# Minibinder design against a DUF309 domain-containing protein

The starting design is an 85-residue helical minibinder that rests on its target, a DUF309 domain-containing protein, mainly through its first and third helices. All structures and outcomes here come from a prediction model, and none was measured.

Target sequence: MVSDLVDPSEYESLYLAGIQKFNECDYYESHEVWEELWTEYRGPSRKFYQGLIQAAVALYHFGNGNIRGARKLHGSVHGYLEPYGAYYLGLHLNQFLDAFDECLKEVAASTEDFPKIDLDPETLPEIHLDPPPPTTSSAANE

Starting design: PPSMSRSERRRELFARQQARREARRKKKYSVEEVKDFLRRLKGSGISEDRFEMMILHFLFILNLDQFDEEEEEEIERAIKELEAQ

This is the structural model for those sequences.
């Protein structure tokens, strides 16, 4: 049971790189990085990565004023991520989805084709893995 | 200021994303070019998962940067027809 936590040395490098872009609000690059990982991935995390890709794309569209696209993807993200439970690959999914839903709450409630809803950058979700990824000696070098 | 608040950093990062979006909008595709690409892609034997991801790329990243409302609806109709195959 203690071994249920992810070994942080086993995080995929592209998983971490996409998270970095996501936390920089660079959703275009985040989705590109995670899509690269997803394209050849055939393991049990395939739909988990697909859910993260769609979360980045939803936020990209919301930031660009495409509320219809963001609304459609909001529901799709839940469909991909919820089956992975409350914790997966270092991500507390319940916390992530709560933040994602809060950011997109007006989008999700809208029924108009072209509502005027502005993204508040203060509400953007962040991904902080637990346990955190290892800091390389080059990153802490001195 | 050296101690930029979390709010200021997030607004700056978000604004940087918007500027990069504008640069990407320089490339233009016609509706017919997108539809033809999607038809060829579907006919190539690509898996449903990969087709769905390519749709996300074209509909939700490229489409709204270049296309108006009626063009988006036309592309969406074409995708629904391809998915029914």

In binder helix 1, R6, R10, R11 and R20 pair with acidic target residues, while F14 lies against target G63, L119, P121 and L124. Helix 3 sets M53, L56, F60 and I61 along a stretch that includes target W38, I53, V57 and H61. Helix 4 reaches target R68 and F114. Each step mutates the parent sequence, meaning the best design so far, and is compared with it.

Step 1. The binder mutations are I61→A and D65→H. I61 packs against target Y28, H31 and V57, with a backbone hydrogen bond to target H61, while loop residue D65 has no lasting contact. The variant is less likely to bind, by the model, and has no reliable placement. Alanine may be too short to reach those side chains, though the histidine could also be responsible.

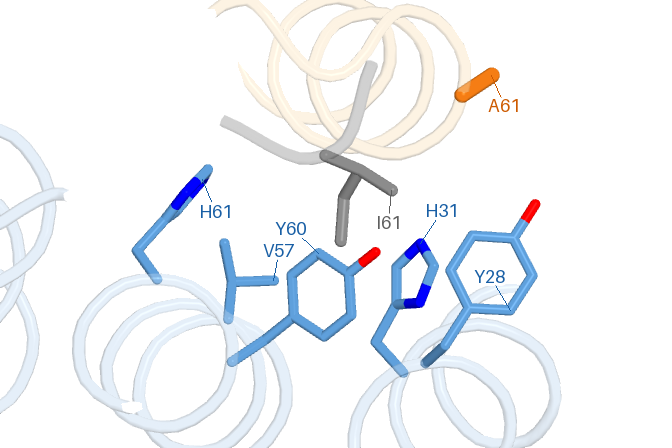
I61→A laid onto the parent's pose near target Y28, H31 and V57, with the old side chain gray, the new one orange and target residues blue. Dashes in these pictures mark polar contacts in a single prediction; only those that persist from model to model count as bonds in the text.

Step 2. Q18→E changes a hydrogen bond partner of the target G63 backbone, and M53→F changes a residue nestled among target W38, Q50 and I53. The pair is predicted to be harmful, leaving the binding position uncertain. A rigid ring may not fit where flexible methionine does, and glutamate cannot donate a hydrogen bond as glutamine can.

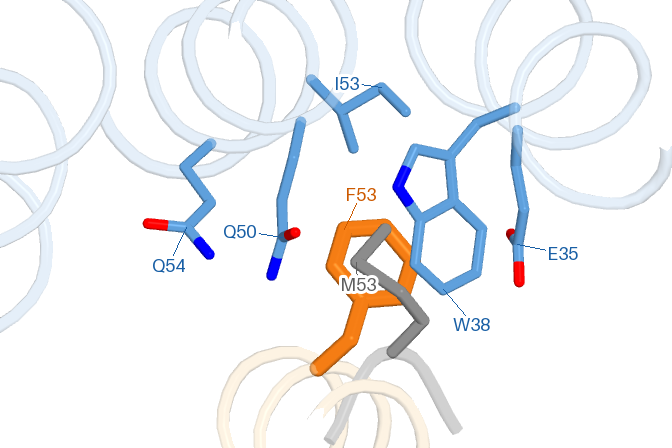
M53→F beside target W38, Q50 and I53.

Step 3. L13→A, R24→K, E52→L and F60→L come together. L13 touches target E24, R24 lies on target Y28, E52 hydrogen-bonds to target Y80, and F60 contacts target H61 and L73. The result is a poorer predicted binder with no dependable pose. Leucine cannot keep the hydrogen bond to Y80, but no single mutation can be blamed.

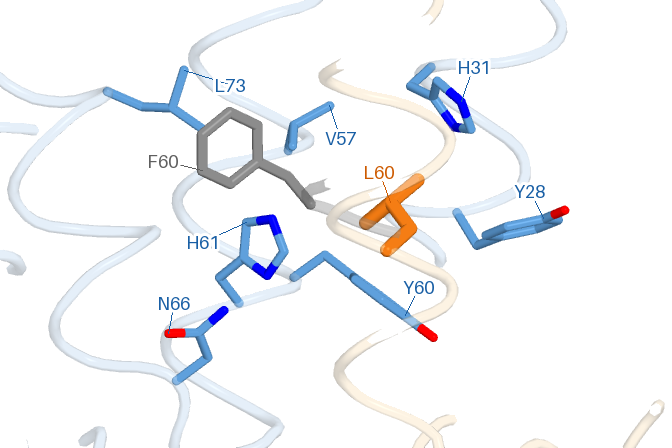
F60→L near target Y60, H61 and L73.

Step 4. L64→G removes a binder loop side chain that rests on target H61 and N66. The modelled interface improves, and this becomes the parent sequence. G64 makes a backbone hydrogen bond to target N66, although binder R11 loses its salt bridge to target D120. Glycine's small size and flexibility probably let the loop approach this polar spot more closely.

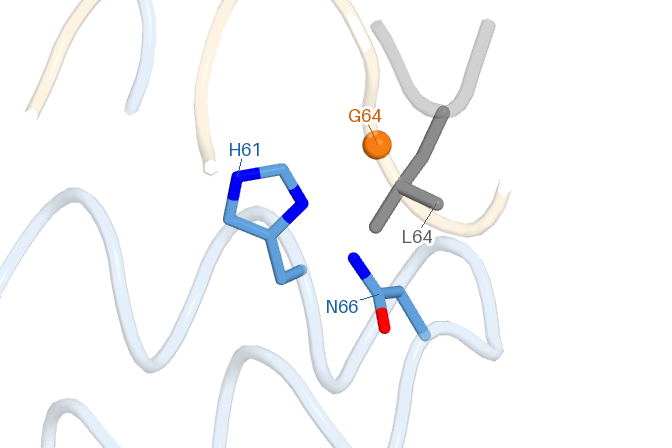
L64→G next to target H61 and N66.

Step 5. M53→I alters the binder residue packed against target E35, W38, Q50 and I53. By the model, the variant is far less likely to bind, and no clear pose emerges. Isoleucine is also hydrophobic, but it is shorter and branches near the backbone, so it probably cannot follow methionine into this site.

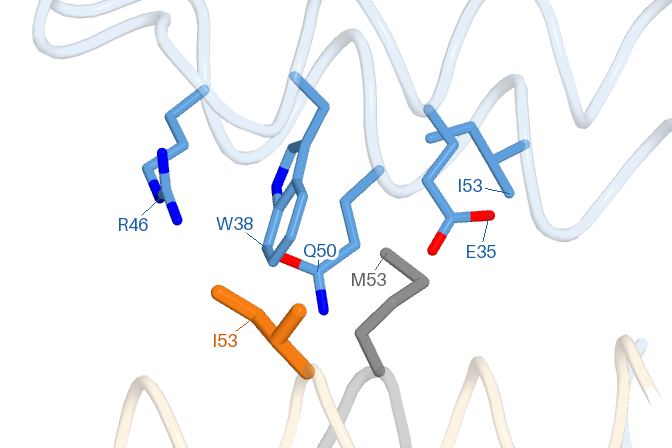
M53→I laid onto the parent's pose among target E35, W38, Q50 and I53.

Step 6. G64→I puts a side chain on the residue whose backbone bonds to target N66. The mutation is predicted to be harmful, and the model cannot place the binder with confidence. Glycine has now outperformed both leucine and isoleucine, which suggests that bulk obstructs this loop.

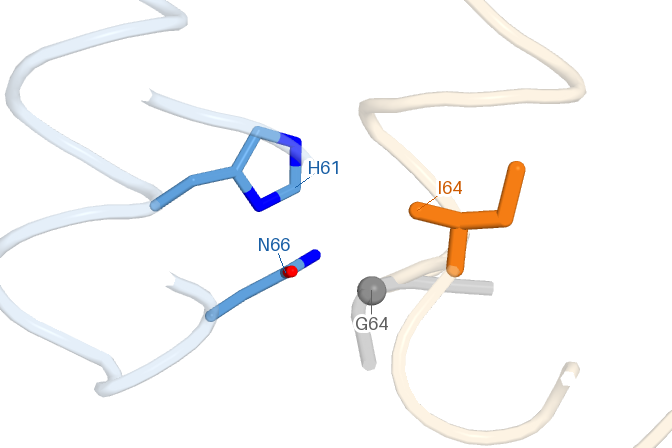
G64→I beside target H61 and N66.

Step 7. R21→N shortens a side chain lying on target N64, while M53→I changes the contact with target W38 and its neighbours. This is a poorer predicted binder, without a settled pose. M53→I is damaging enough alone to account for that, so little is learned about R21→N.

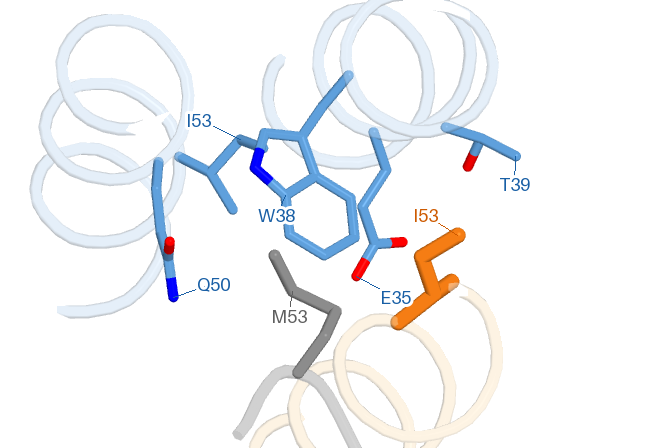
M53→I near target E35, W38 and Q50.

Step 8. M53→I, at the target W38 site, is paired with F60→A. F60 packs against target H61, G69, K72 and L73, and its backbone bonds to H61. The variant is less likely to bind, by the model, and its placement is unreliable. The isoleucine is again the likely cause, and it masks any effect of the alanine.

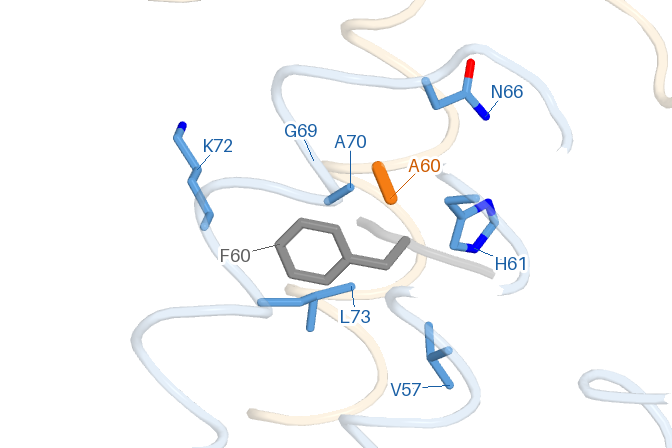
F60→A facing target H61, G69, K72 and L73.

Step 9. R10→I is combined with F60→A, which removes the ring lying on target H61 and L73. R10 forms a salt bridge with target E126 and a hydrogen bond to the target L124 backbone. The combination is predicted to be harmful and yields no trustworthy pose. Altering both contact helices at once may be too much for this parent sequence, but the contacts do not settle the cause.

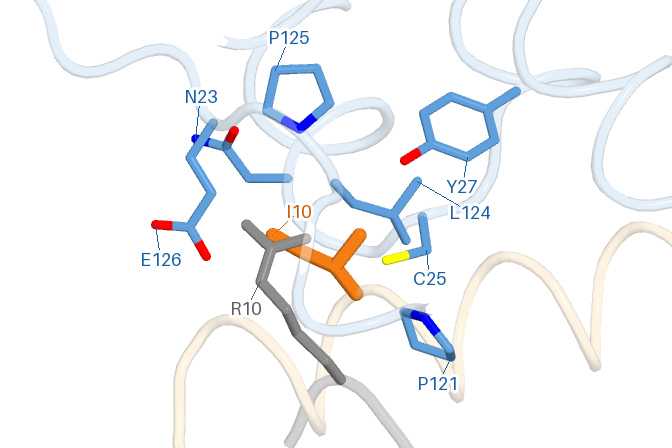
R10→I laid onto the parent's pose near target L124, P125 and E126.

Step 10. The mutations are M53→I, G64→I, D65→N and E72→V. M53 sits against target W38, G64 bonds to target N66, D65 grazes that same residue, and E72 pairs with target R68. The model finds the variant much less likely to bind and offers no firm pose. Each isoleucine is unfavorable alone, so the other mutations cannot be judged.

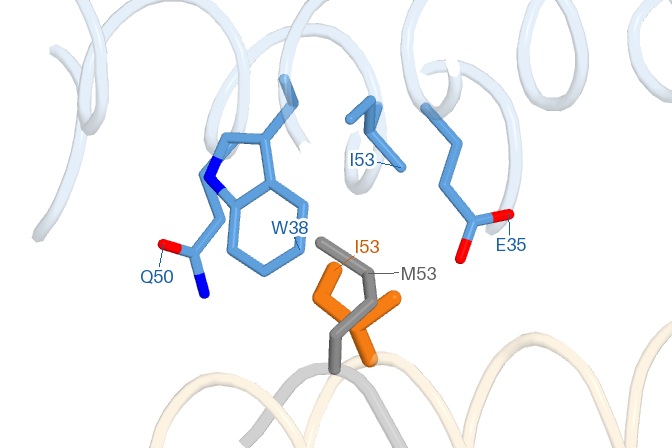
M53→I against target E35, W38, Q50 and I53.

Step 11. Binder helix 1 receives S7→D, Q17→A, R20→K and R21→N. S7 hydrogen-bonds to target E122, Q17 brushes target C25, Y27 and Y60, R20 pairs with target D26, and R21 lies on target N64. The modelled interface improves, giving a new parent sequence. A17 packs on target D26, K20 keeps the salt bridge, and N21 meets target Y60. Binder F14 gains contact with target C25 and L124, while F60 leaves target L73. Shorter side chains may let the helix settle closer, despite D7 sitting near the like charge of target E122, but the credit belongs to the group.

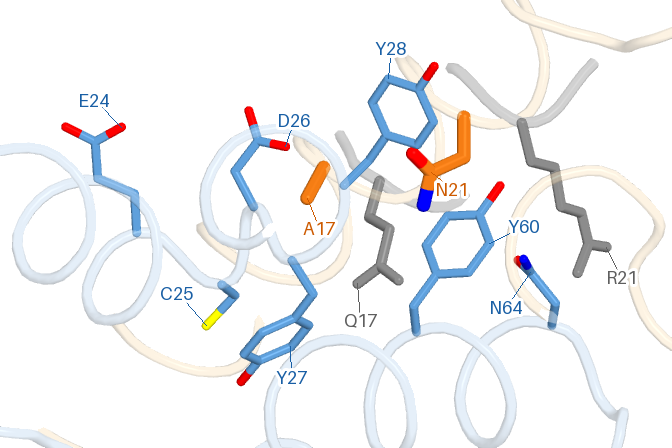
Q17→A and R21→N near target C25, D26, Y60 and N64.

Step 12. F60→A is made with E73→L. F60 now touches target H61 and G69, while E73 in helix 4 has no persistent contact. The variant is a better predicted binder and takes over as parent sequence. A60 packs against target Y60 and H61, binder L73 makes no stable contact, and binder I61 loses target V57. The ring is evidently dispensable here, but the contacts do not explain the gain or show which mutation supplies it.

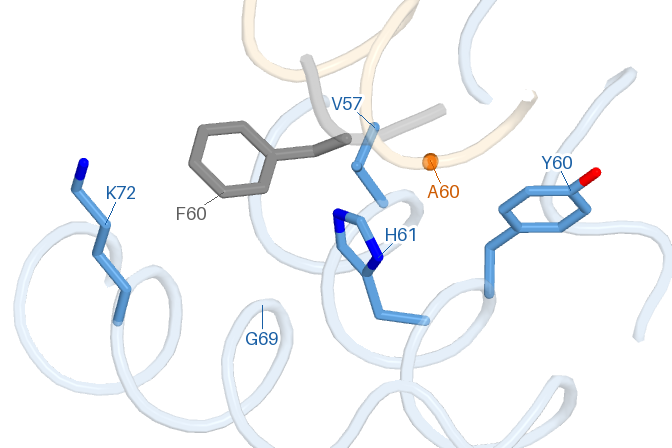
F60→A beside target Y60 and H61.

Step 13. A17→P and Q18→M change neighbours in helix 1, where A17 rests on target D26 and Q18 bonds to the target G63 backbone. The modelled interface deteriorates sharply. P17 only skims target D26 and Y60, and M18 lies on target N64. Binder R6, R10 and R11 lose contacts with target E122 or E126, though new ones appear with target C25, Y27 and Y60. Proline lacks the backbone NH that a helix relies on, so distortion is a plausible cause, but Q18→M may contribute.

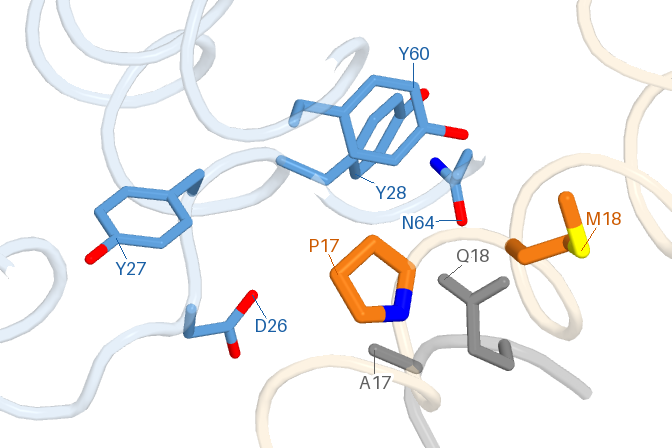
A17→P and Q18→M near target D26, Y60 and N64, with the old binder laid onto the new pose.

Step 14. M53→I is made alone in the current parent sequence, where M53 still contacts target E35, W38, Q50 and I53. The modelled interface deteriorates. The isoleucine makes only glancing contact with target Q50 and Q54 and none with W38, supporting the idea that this site needs methionine's reach.

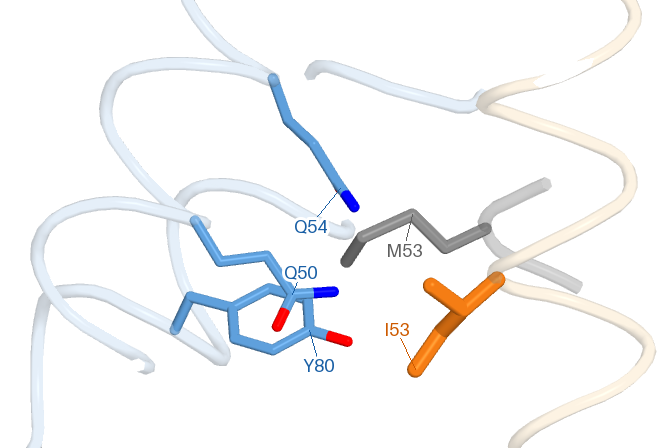
M53→I near target Q50, Q54 and Y80, with the old binder laid onto the new pose.

Step 15. Q18→T shortens the residue that touches and hydrogen-bonds to target G63. The mutation is predicted to be harmless but brings no gain, so the parent sequence stays. T18 has no regular contact, and binder R6 loses its bond to the target E122 backbone. The bond to G63 therefore seems to contribute little.

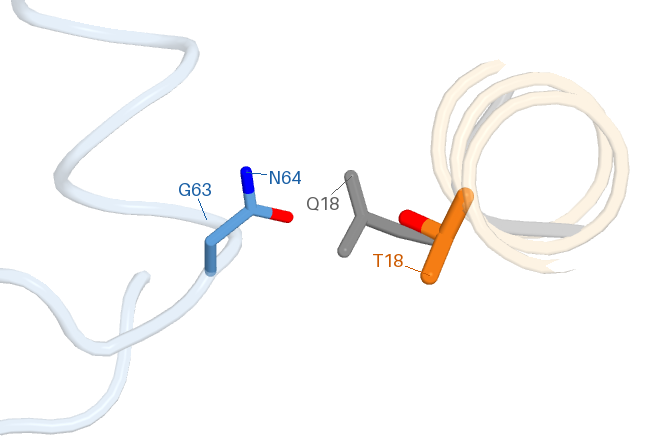
Q18→T beside target G63 and N64.

Step 16. R10→I replaces an arginine that pairs with target E126 and bonds to the backbones of target N23 and P125. The variant is about as likely to bind, by the model, and is not kept. I10 packs against target C25, P121, L124 and E126, while binder R9 takes up the salt bridge and R6 bonds to the target L124 backbone. Hydrophobic packing and the nearby arginines probably make up for the loss.

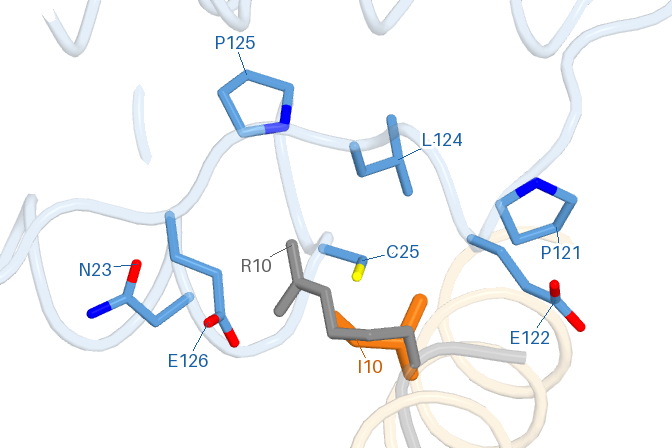
R10→I among target C25, P121, L124 and E126.

Step 17. The mutations are I61→N and E72→V. I61 lies on target Y28, and E72 just reaches target F114. The modelled interface improves greatly, and both are kept. N61 retains the packing on Y28 and adds a hydrogen bond to it, while V72 packs on F114. Binder L56 gains contact with target V57 and binder H57 bonds to target E32, though binder R24 loses a salt bridge to target E29. An amide suits tyrosine's polar hydroxyl and valine suits a phenyl ring, so either mutation or both may drive the gain.

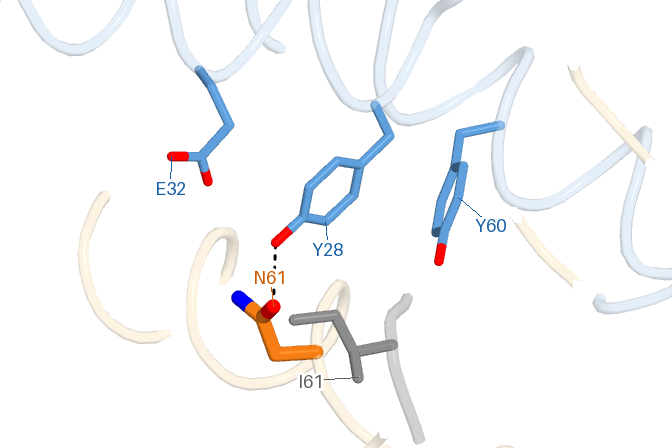
I61→N near target Y28, E32 and Y60.

The best design overall is the product of step 17, a far better predicted binder than the start, with a confidently modelled interface. It carries S7→D, Q17→A, R20→K, R21→N, F60→A, I61→N, L64→G, E72→V and E73→L.

Final design: PPSMSRDERRRELFARAQAKNEARRKKKYSVEEVKDFLRRLKGSGISEDRFEMMILHFLANLNGDQFDEEEVLEIERAIKELEAQ

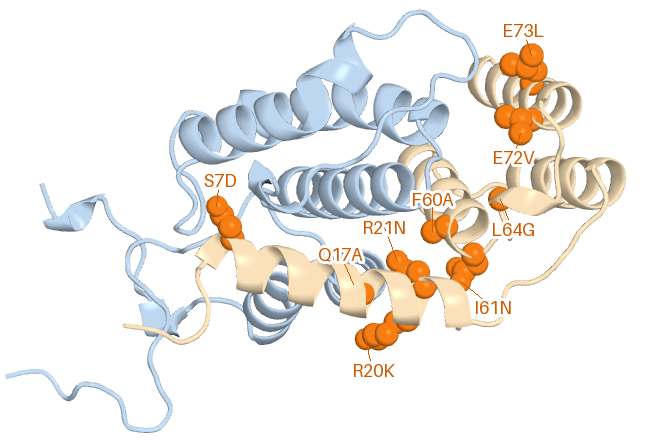
The final complex, with the target pale blue, the binder pale orange and side chains that differ from the start as orange spheres.

In binder helix 1, the predictions favor positive charge facing target D26, E122 and E126, supplied by R6, R10, R11 and K20, although position 10 also accepts isoleucine. F14, never mutated, provides the hydrophobic contact with target L119, P121 and L124. Shorter residues at 17 and 21 do well as part of a group, and position 18 tolerates threonine.

In helix 3 and the following loop, the clearest predicted preferences are for long, flexible M53 against target W38 and for glycine at 64. E52, L56 and H57 contact the target beside them. Mutations kept in pairs point to a small residue at 60, a hydrogen-bonding one at 61 facing target Y28, and hydrophobic ones at 72 and 73, which both end up on target F114. The predictions argue against isoleucine at 53 and bulk at 64, and less directly against phenylalanine at 53, alanine at 61 and proline within helix 1.